The target is the flavodoxin-like domain of AscE, a bifunctional cytochrome P450/NADPH–P450 reductase from Acremonium egyptiacum. Its site consists largely of loops bearing small polar, aromatic and acidic residues, bordered by parts of helices and strands.

Target sequence: MTILYGSDSGTCESMAQSLARAARGRGYGATVKTLDSAVEQVPKDQPVVIVSPSYNGQPPSNATDFVKWLEALDSKALKDVKYSVYGCGNKDYTSTFHRIPKLLDAEFERCGAKRIAETGLGDVTVGDIFSDFERWQDDQL

Starting minibinder, with 63 residues: SEEEREREKRFRQRLKDLMEKLEELGEMLTNNGPKMSEEEYEELKDKFRRTAMTIELLIQLRQ

Folding the sequences together gives this model.
């Protein structure tokens, strides 16, 4: 699997690395990359897992080029891509809540990719967002 | 506004709860470390790190 993350503080990177360790422990290959490093390089031969927050409704600094690239793609450009998205958000800011994870999800689908797991919408205001992420990731392994 | 004040109160309460959890985990690591298996100790360290990261994320997602 390929795990693409956006993160300024390292939290979504830590989630991505934890997923990679869990996948490798189950015998899967796993690669962790920033979203920006995957511009024009989204794999079609393995699952793509995306982990990202929204910062004031905007992408993290290492996902900005990816979002621009993705929004300009043709509607067939990601045909055969299999993907899932986990977002990190704060429910107390309803107007921006998960704007970027939802944008990534909608744009992958528009480009012909197939969602293979329900989109995760983590909420930092309740519970333990890392435990929520682990439950979400375990459903895919 | 009233909405902003309510949001600030929820943030302060959530931050307080997370800081108390972080302190509790730190005390367990300090006081009970010699009495734990290596696995139990690593699990607590991981919970401590994750709690600290959740606090950082809570602060950063205030927008």
């Amino acid at each position: 699997m390929t795990i693409l993350y956006g993160s300024d503080s390292g939290t979504c990177e830590s989630m991505a690395q934890s997923l990679a360790r869990a996948a490798r422990g189950r015998g899967y290959g796993a690669t962790v990359k920033t979203l920006d490093s995957a511009v024009e390089q989204v794999p079609k031969d393995q699952p793509v897992v995306i982990v990202s927050p929204s910062y004031n409704g905007q992408p993290p600094s290492n996902a900005t080029d990816f979002v621009k690239w993705l929004e300009a793609l043709d509607s067939k450009a990601l045909k055969d891509v299999k993907y899932s998205v986990y977002g990190c958000g704060n429910k107390d800011y309803t107007s921006t809540f998960h704007r970027i994870p939802k944008l990534l999800d909608a744009e992958f689908e528009r480009c012909g990719a197939k969602r293979i797991a329900e989109t995760g919408l983590g909420d930092v205001t309740v519970g333990d967002i890392f435990s929520d992420f682990e439950r979400w990731q375990d459903d895919q392994l | 506004s009233e909405e902003e004040r309510e949001r600030e109160k929820r943030f302060r309460q959530r931050l307080k709860d997370l800081m108390e959890k972080l302190e509790e985990l730190g005390e367990m690591l300090t006081n009970n470390g010699p009495k734990m298996s290596e696995e139990e100790y690593e699990e607590l360290k991981d919970k401590f790190r994750r709690t600290a990261m959740t606090i950082e994320l809570l602060i950063q997602l205030r927008q």

All structures are predicted, and each binding outcome is computed from the modelled interface, not measured. The binder's first helix presents arginines to the target's loops, while its second helix and C-terminal tail supply mixed nonpolar and polar contacts. Each candidate makes changes to the running best, initially the starting binder.

Candidate 1 is Arg14→Met/Glu56→Asn/Gln63→Ser. Arg14, in the first helix, hydrogen-bonds to the target backbone from Val124 to Gly127; Glu56, in the second, touches target Ser9; and terminal Gln63 meets target Asn56 and Thr96. Predicted binding is weaker. Ser63 adds a backbone hydrogen bond with target Asn56, but Met14 only touches Thr125 and position 56 disengages. Losing the arginine's hydrogen bonds plausibly outweighs the gains.

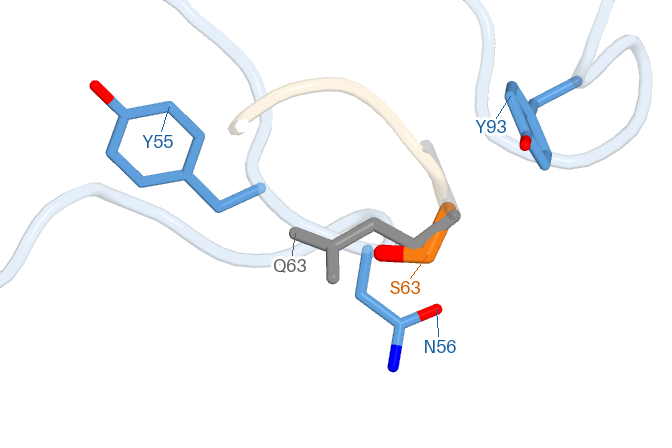
Gln63→Ser is shown with the old side chain gray, the new one orange, and target Tyr55, Asn56 and Tyr93 blue. Throughout, dashed lines are the polar contacts of just the one model drawn; the text goes by what most predictions agree on, which may be fewer bonds.

Candidate 2, Glu56→Tyr/Leu61→His, replaces the glutamate beside target Ser9 and a second-helix leucine resting on target Tyr55, Gly89 and Asn90. Predicted affinity is much lower. No reliable pose emerges; tyrosine's bulk or histidine's polarity could be responsible.

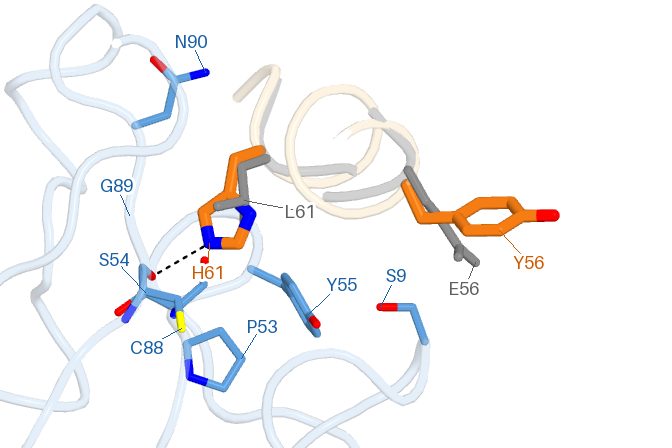
Leu61→His/Glu56→Tyr appears with target Ser9, Tyr55, Gly89 and Asn90.

In candidate 3, Arg10→Asn/Arg62→Pro alters a first-helix arginine salt-bridged to target Asp92 and a tail arginine lying against target Tyr93. The pair is predicted to destabilize the complex greatly. The binder's placement is uncertain, but asparagine cannot preserve the charge pair, and proline may distort the tail.

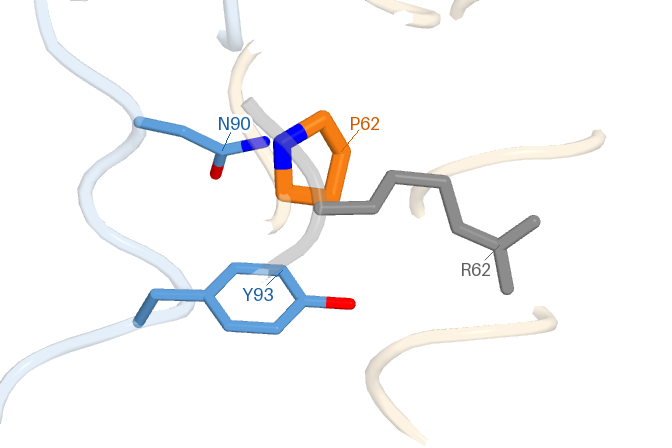
Arg62→Pro is drawn beside target Asn90 and Tyr93.

Candidate 4, Glu56→Asp/Leu58→Arg, changes second-helix residues touching target Ser9 and Val124, respectively. It is predicted to impair binding. Asp56 hydrogen-bonds to target Ser9 and Thr11, and Arg58 reaches Val124 and Thr125, yet binder Arg14 loses its bonds to the backbone of those last two. The new arginine may compete with Arg14 for this loop.

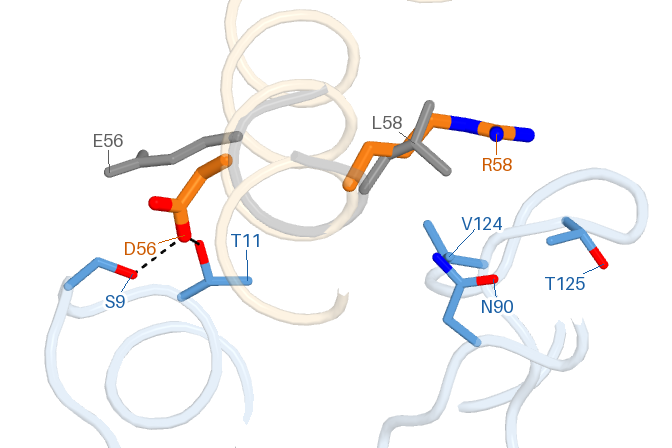
Leu58→Arg/Glu56→Asp is shown with target Ser9, Thr11, Val124 and Thr125.

Candidate 5 carries Glu56→Tyr/Leu57→Ile/Leu58→Ile. The glutamate borders target Ser9, both leucines contact Val124, and Leu57 also meets target Cys88. Predicted binding is far weaker, with no dependable pose. Branching close to the backbone may make isoleucine fit this helix poorly, although Tyr56, shared with candidate 2, is also suspect.

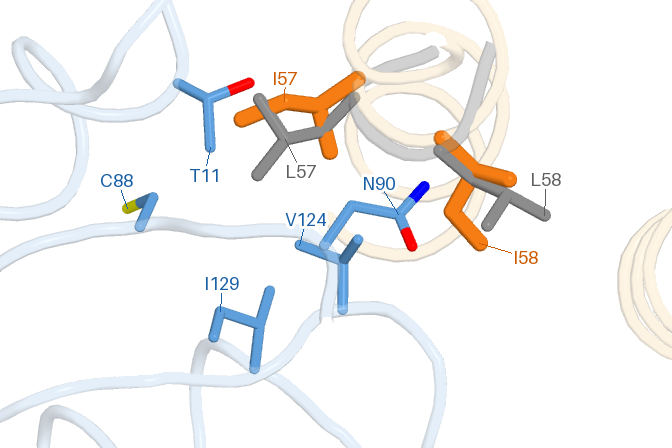
Leu57→Ile/Leu58→Ile appears near target Thr11, Cys88, Val124 and Ile129.

Candidate 6 is Arg7→Phe/Lys21→Ala/Leu58→Ile. From the first helix, Arg7 hydrogen-bonds to the backbone of target Asp92 and lies against Tyr93, while Lys21 grazes target Asp128; Leu58 touches target Val124. The combination is predicted to be very harmful. Its contacts cannot be assigned, though a phenylalanine side chain cannot donate the arginine's hydrogen bond.

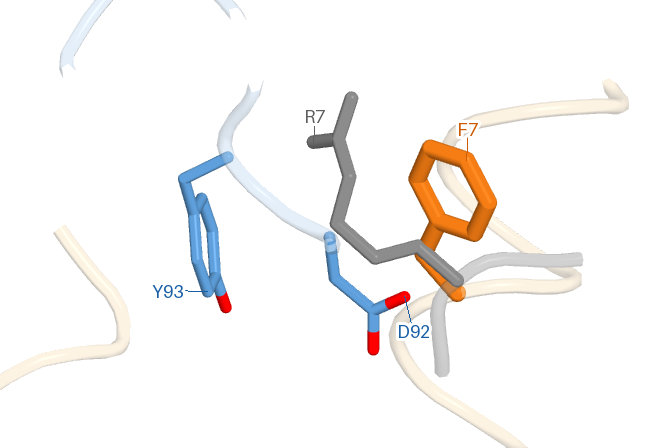
Arg7→Phe is drawn with target Asp92 and Tyr93.

Candidate 7, Arg14→Glu/Arg50→Leu/Leu61→Gly, spans the site. Arg14 holds the target's Val124–Gly127 loop, second-helix Arg50 contacts target Phe130 and pairs with Glu134, and Leu61 sits by target Tyr55. Predicted affinity is sharply lower, and the pose is unresolved. Glutamate probably suits backbone carbonyls poorly, while glycine removes packing surface and may loosen the helix.

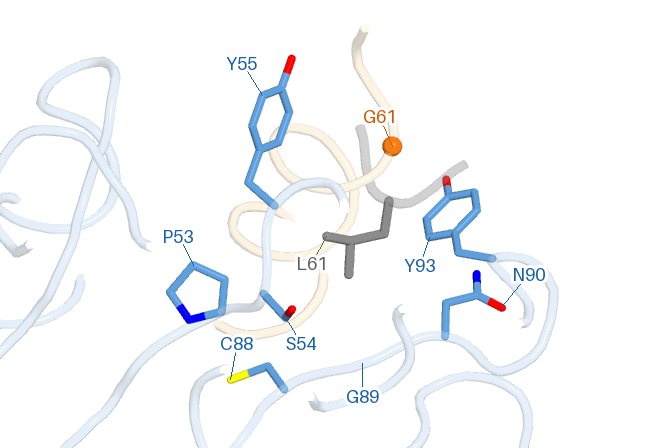
Leu61→Gly is shown among target Tyr55, Cys88, Gly89 and Asn90.

In candidate 8, Arg7→Tyr/Arg14→Gln/Arg50→Lys replaces arginines facing target Asp92, the Val124–Gly127 loop and Glu134, respectively. These changes are predicted to impair binding severely. No trustworthy arrangement results. Because lysine retains the positive charge, the first-helix changes seem the likelier cause, but neither is isolated.

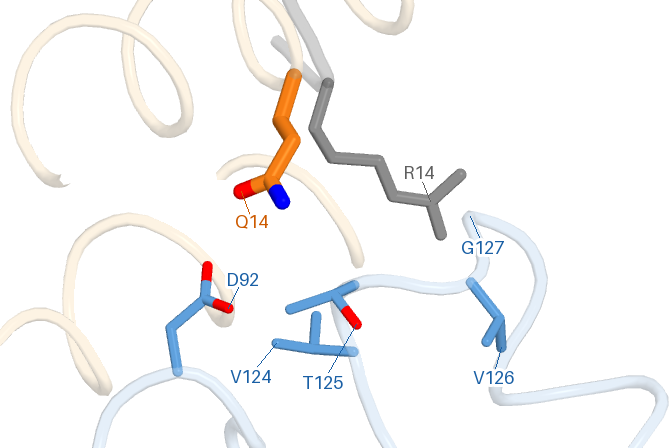
Arg14→Gln appears with target Asp92 and Val124 through Gly127.

Candidate 9 makes Met53→Gln/Leu58→Val/Gln60→Tyr along the second helix. The methionine touches target Ser14 and Phe130, the leucine meets Val124, and the glutamine hydrogen-bonds to Ser9. Predicted affinity is lower. Gln53 and Tyr60 form hydrogen bonds to target Ser14 and Asp8, but binder Arg14 loses its bond to Thr125 and binder Leu61 leaves Tyr55. The new polar contacts may not repay that disturbance.

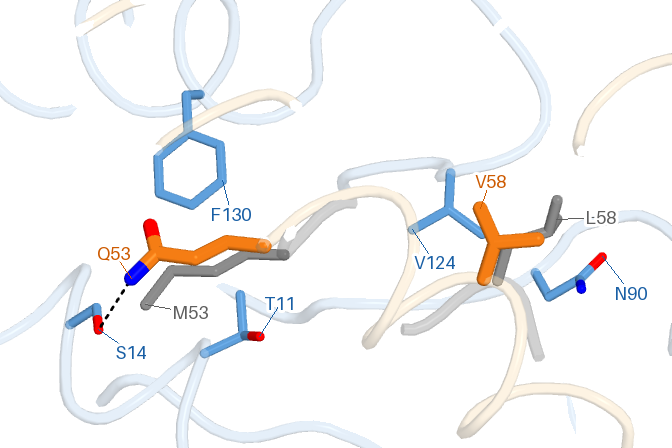
Met53→Gln/Leu58→Val is drawn with target Thr11, Ser14, Val124 and Phe130.

Candidate 10, Glu56→Gln/Leu57→Arg/Gln63→Phe, changes residues that meet target Ser9, Cys88 with Val124, and Asn56, respectively. Predicted binding is much weaker. The binder finds no convincing placement, perhaps because a charge is costly against the nonpolar cysteine and valine.

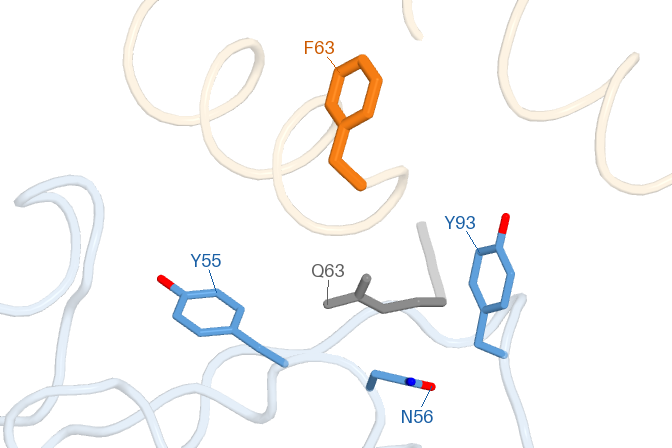
Gln63→Phe is laid onto the earlier design's pose beside target Tyr55, Asn56 and Tyr93.

Candidate 11 is Thr54→Phe/Leu61→Gln/Arg62→Ile. The second-helix threonine lightly brushes target Val124, Ile129 and Phe130, the leucine covers Gly89 and its neighbors, and the arginine adjoins Tyr93. The set is predicted to destabilize the complex strongly. Without a reliable pose, crowding at 54 and lost hydrophobic packing at 61 remain conjectures.

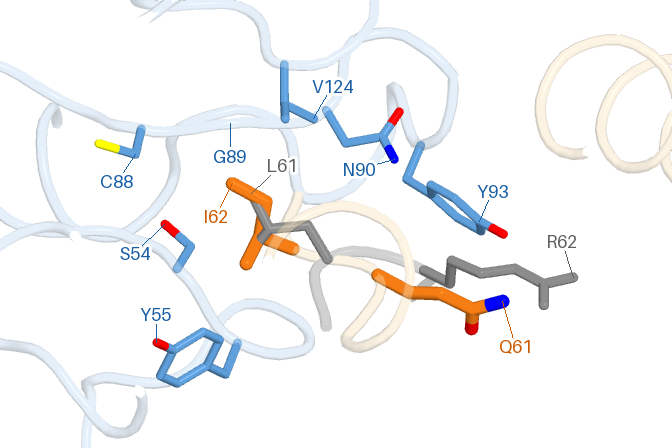
Arg62→Ile/Leu61→Gln is overlaid on the earlier design's pose with target Tyr55, Gly89, Asn90 and Tyr93.

Candidate 12, Thr54→Ile/Leu57→Phe/Arg62→Val, alters the same threonine and arginine, plus the leucine on target Cys88 and Val124. It is predicted to be harmful. Ile54 now contacts target Asp128 and Phe130, Phe57 extends to target Thr11 and Pro53, and Val62 stays against target Tyr93. This broader packing does not explain the result.

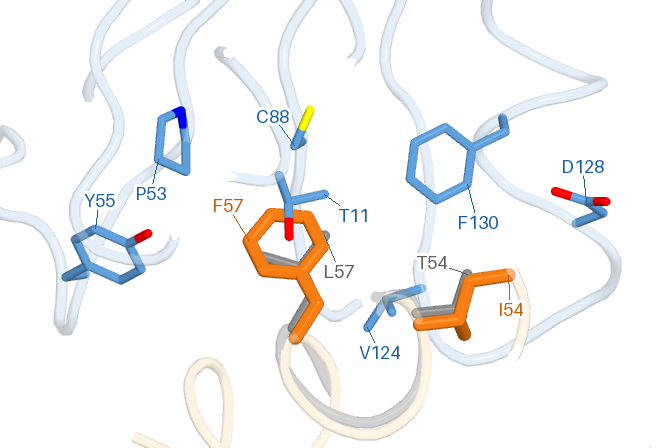
Leu57→Phe/Thr54→Ile appears with target Pro53, Cys88, Val124, Asp128 and Phe130.

In candidate 13, Arg10→Leu/Leu58→Lys/Leu61→Met replaces the salt-bridge partner of target Asp92 and the leucines on target Val124 and Tyr55. Predicted affinity is far lower, and the geometry is uncertain. As in candidate 3, losing the salt bridge may matter, as may placing a charge beside valine.

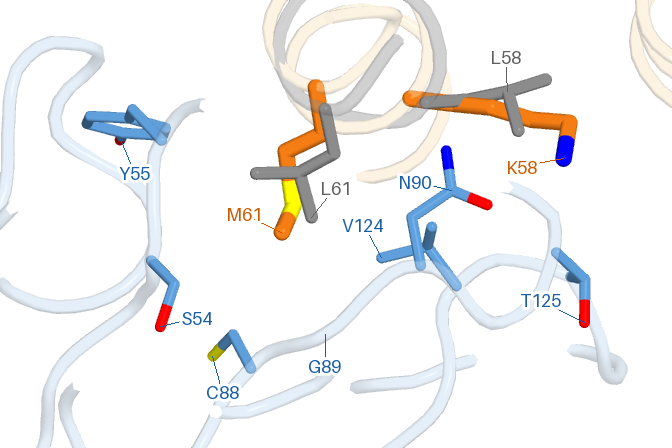
Leu61→Met/Leu58→Lys is shown with target Tyr55, Cys88, Asn90 and Val124.

Candidate 14, Leu58→Met/Gln63→His, changes the leucine on target Val124 and the glutamine at target Asn56 and Thr96. It is predicted to impair binding greatly. Both replacements keep those contacts, but binder Arg14 loses its hydrogen bond to Thr125 and its packing against Val126. A looser hold on that loop may contribute, though it hardly explains so large an effect.

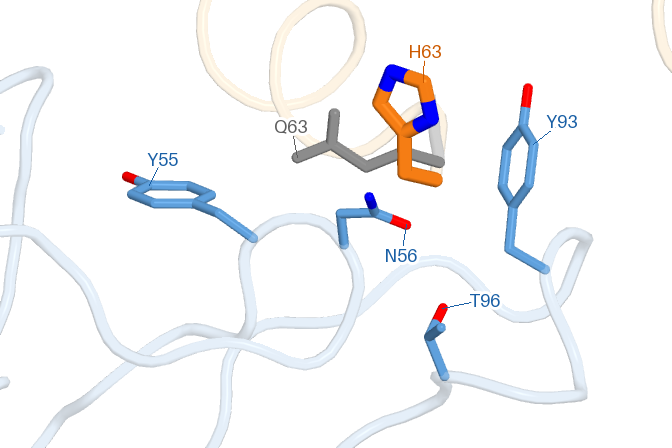
Gln63→His is drawn beside target Tyr55, Asn56, Tyr93 and Thr96.

Candidate 15 is Asp46→Arg/Arg50→Gln. Asp46 has no lasting target contact, while Arg50, one helical turn away, touches target Phe130 and pairs with Glu134. Predicted binding is stronger, and this becomes the running best. Arg46 takes over the salt bridge, Gln50 keeps the Phe130 contact, and binder Arg49 no longer lies near target Arg21. Better charge placement is the likely benefit, though the two changes are not tested separately.

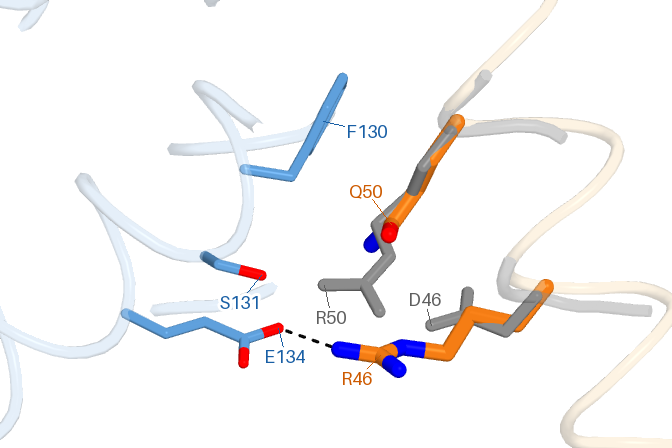
Arg50→Gln/Asp46→Arg appears with target Phe130, Ser131 and Glu134.

Candidate 16 carries Met53→Leu/Gln60→His/Leu61→Met. In the running best, these residues respectively meet target Ser14 and Phe130, Ser9 and Tyr55, and Gly89 and Asn90. The set is predicted to stabilize the complex and is carried forward. Leu53 lies against target Gly10 and Phe130, with its backbone bonded to Thr11; His60 adds target Asp8; and Met61 adds target Tyr55 and Cys88. A closer fit to the loops may outweigh lost contacts, including the tail's with Tyr93 and Thr96. Met61 also occurs in candidate 13, suggesting that its companions or context caused the decline there.

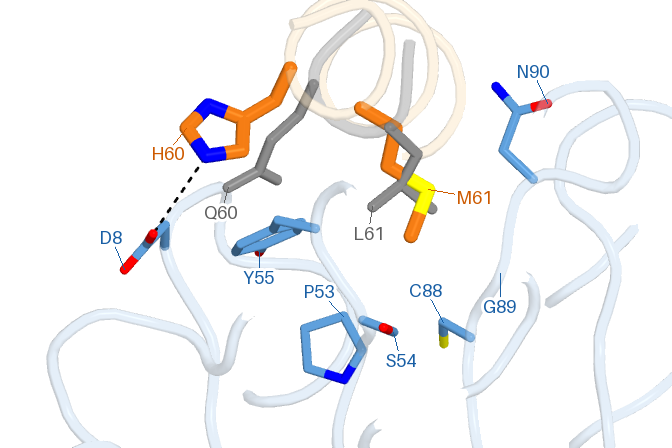
Leu61→Met/Gln60→His is shown with target Asp8, Tyr55, Cys88, Gly89 and Asn90.

Candidate 17, Arg7→Asn/Arg46→Ala/Leu53→Ala, changes the arginine on target Asp92 and Tyr93, the arginine paired with Glu134, and the leucine on Gly10 and Phe130. Predicted binding is far weaker, so the running best stands. No pose is well defined; shortening all three side chains probably removes support across the site.

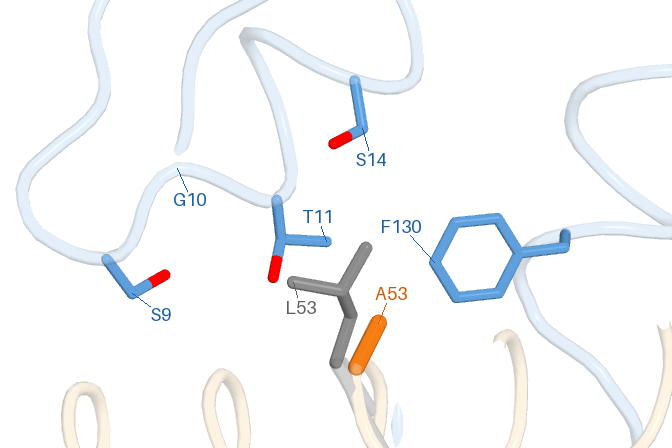
Leu53→Ala is drawn with target Gly10, Thr11, Ser14 and Phe130.

Candidate 18 is Glu2→Asn/Glu20→Asp/Gln63→Pro. Neither first-helix glutamate contacts the target consistently, and Gln63 now only skims target Asn56. The changes are predicted to improve binding and are kept. Pro63 rests against target Asn56 and Tyr93, Asn2 and Asp20 remain unengaged, and Arg14 loses its hydrogen bond to target Val126. The proline ring may seat the tail more firmly, although indirect effects of the other changes cannot be excluded.

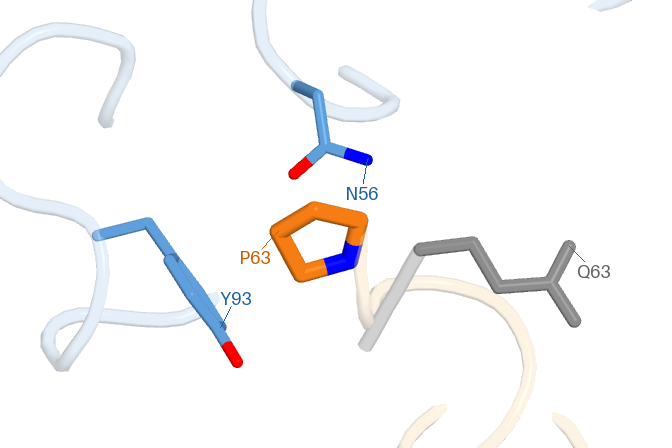
Gln63→Pro appears beside target Asn56 and Tyr93.

Candidate 18 is the best overall, with a confidently modelled interface and much stronger predicted binding than the start. It combines Glu2→Asn/Glu20→Asp/Asp46→Arg/Arg50→Gln/Met53→Leu/Gln60→His/Leu61→Met/Gln63→Pro.

Final sequence: SNEEREREKRFRQRLKDLMDKLEELGEMLTNNGPKMSEEEYEELKRKFRQTALTIELLIHMRP

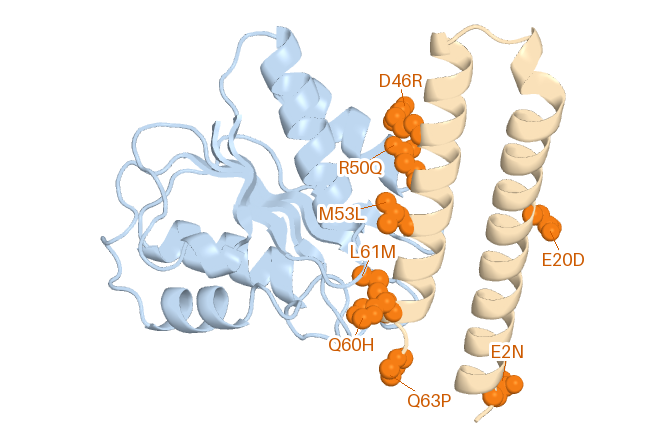
The final complex shows the target in pale blue and the binder in pale orange, with side chains that differ from the start as orange spheres.

Against this target, the predictions favor first-helix arginines at 7 and 10 for target Asp92 and at 14 for the backbone of the Val124–Gly127 loop. On the second helix, they favor Arg46 opposite target Glu134, together with neutral Gln50 on target Phe130; Arg49 hydrogen-bonds to target Ser14 in the final model. The preferred center is aliphatic, with leucine at 53 against target Gly10 and Phe130, leucines at 57 and 58 against Val124, and flexible methionine at 61 among Tyr55, Cys88, Gly89 and Asn90. A hydrogen-bonding histidine at 60 near target Asp8 and a compact proline at 63 near Asn56 and Tyr93 complete the interface.

The predictions disfavor candidates that replace arginine at 7, 10 or 14, put charged or β-branched residues at 57 or 58, enlarge 54, or place tyrosine at 56 or a polar residue or glycine at 61. Even conservative replacements of Leu58 accompany weaker predicted binding, and added contacts alone do not ensure a gain. Because every candidate combines changes, these preferences apply more securely to the combinations than to any single residue.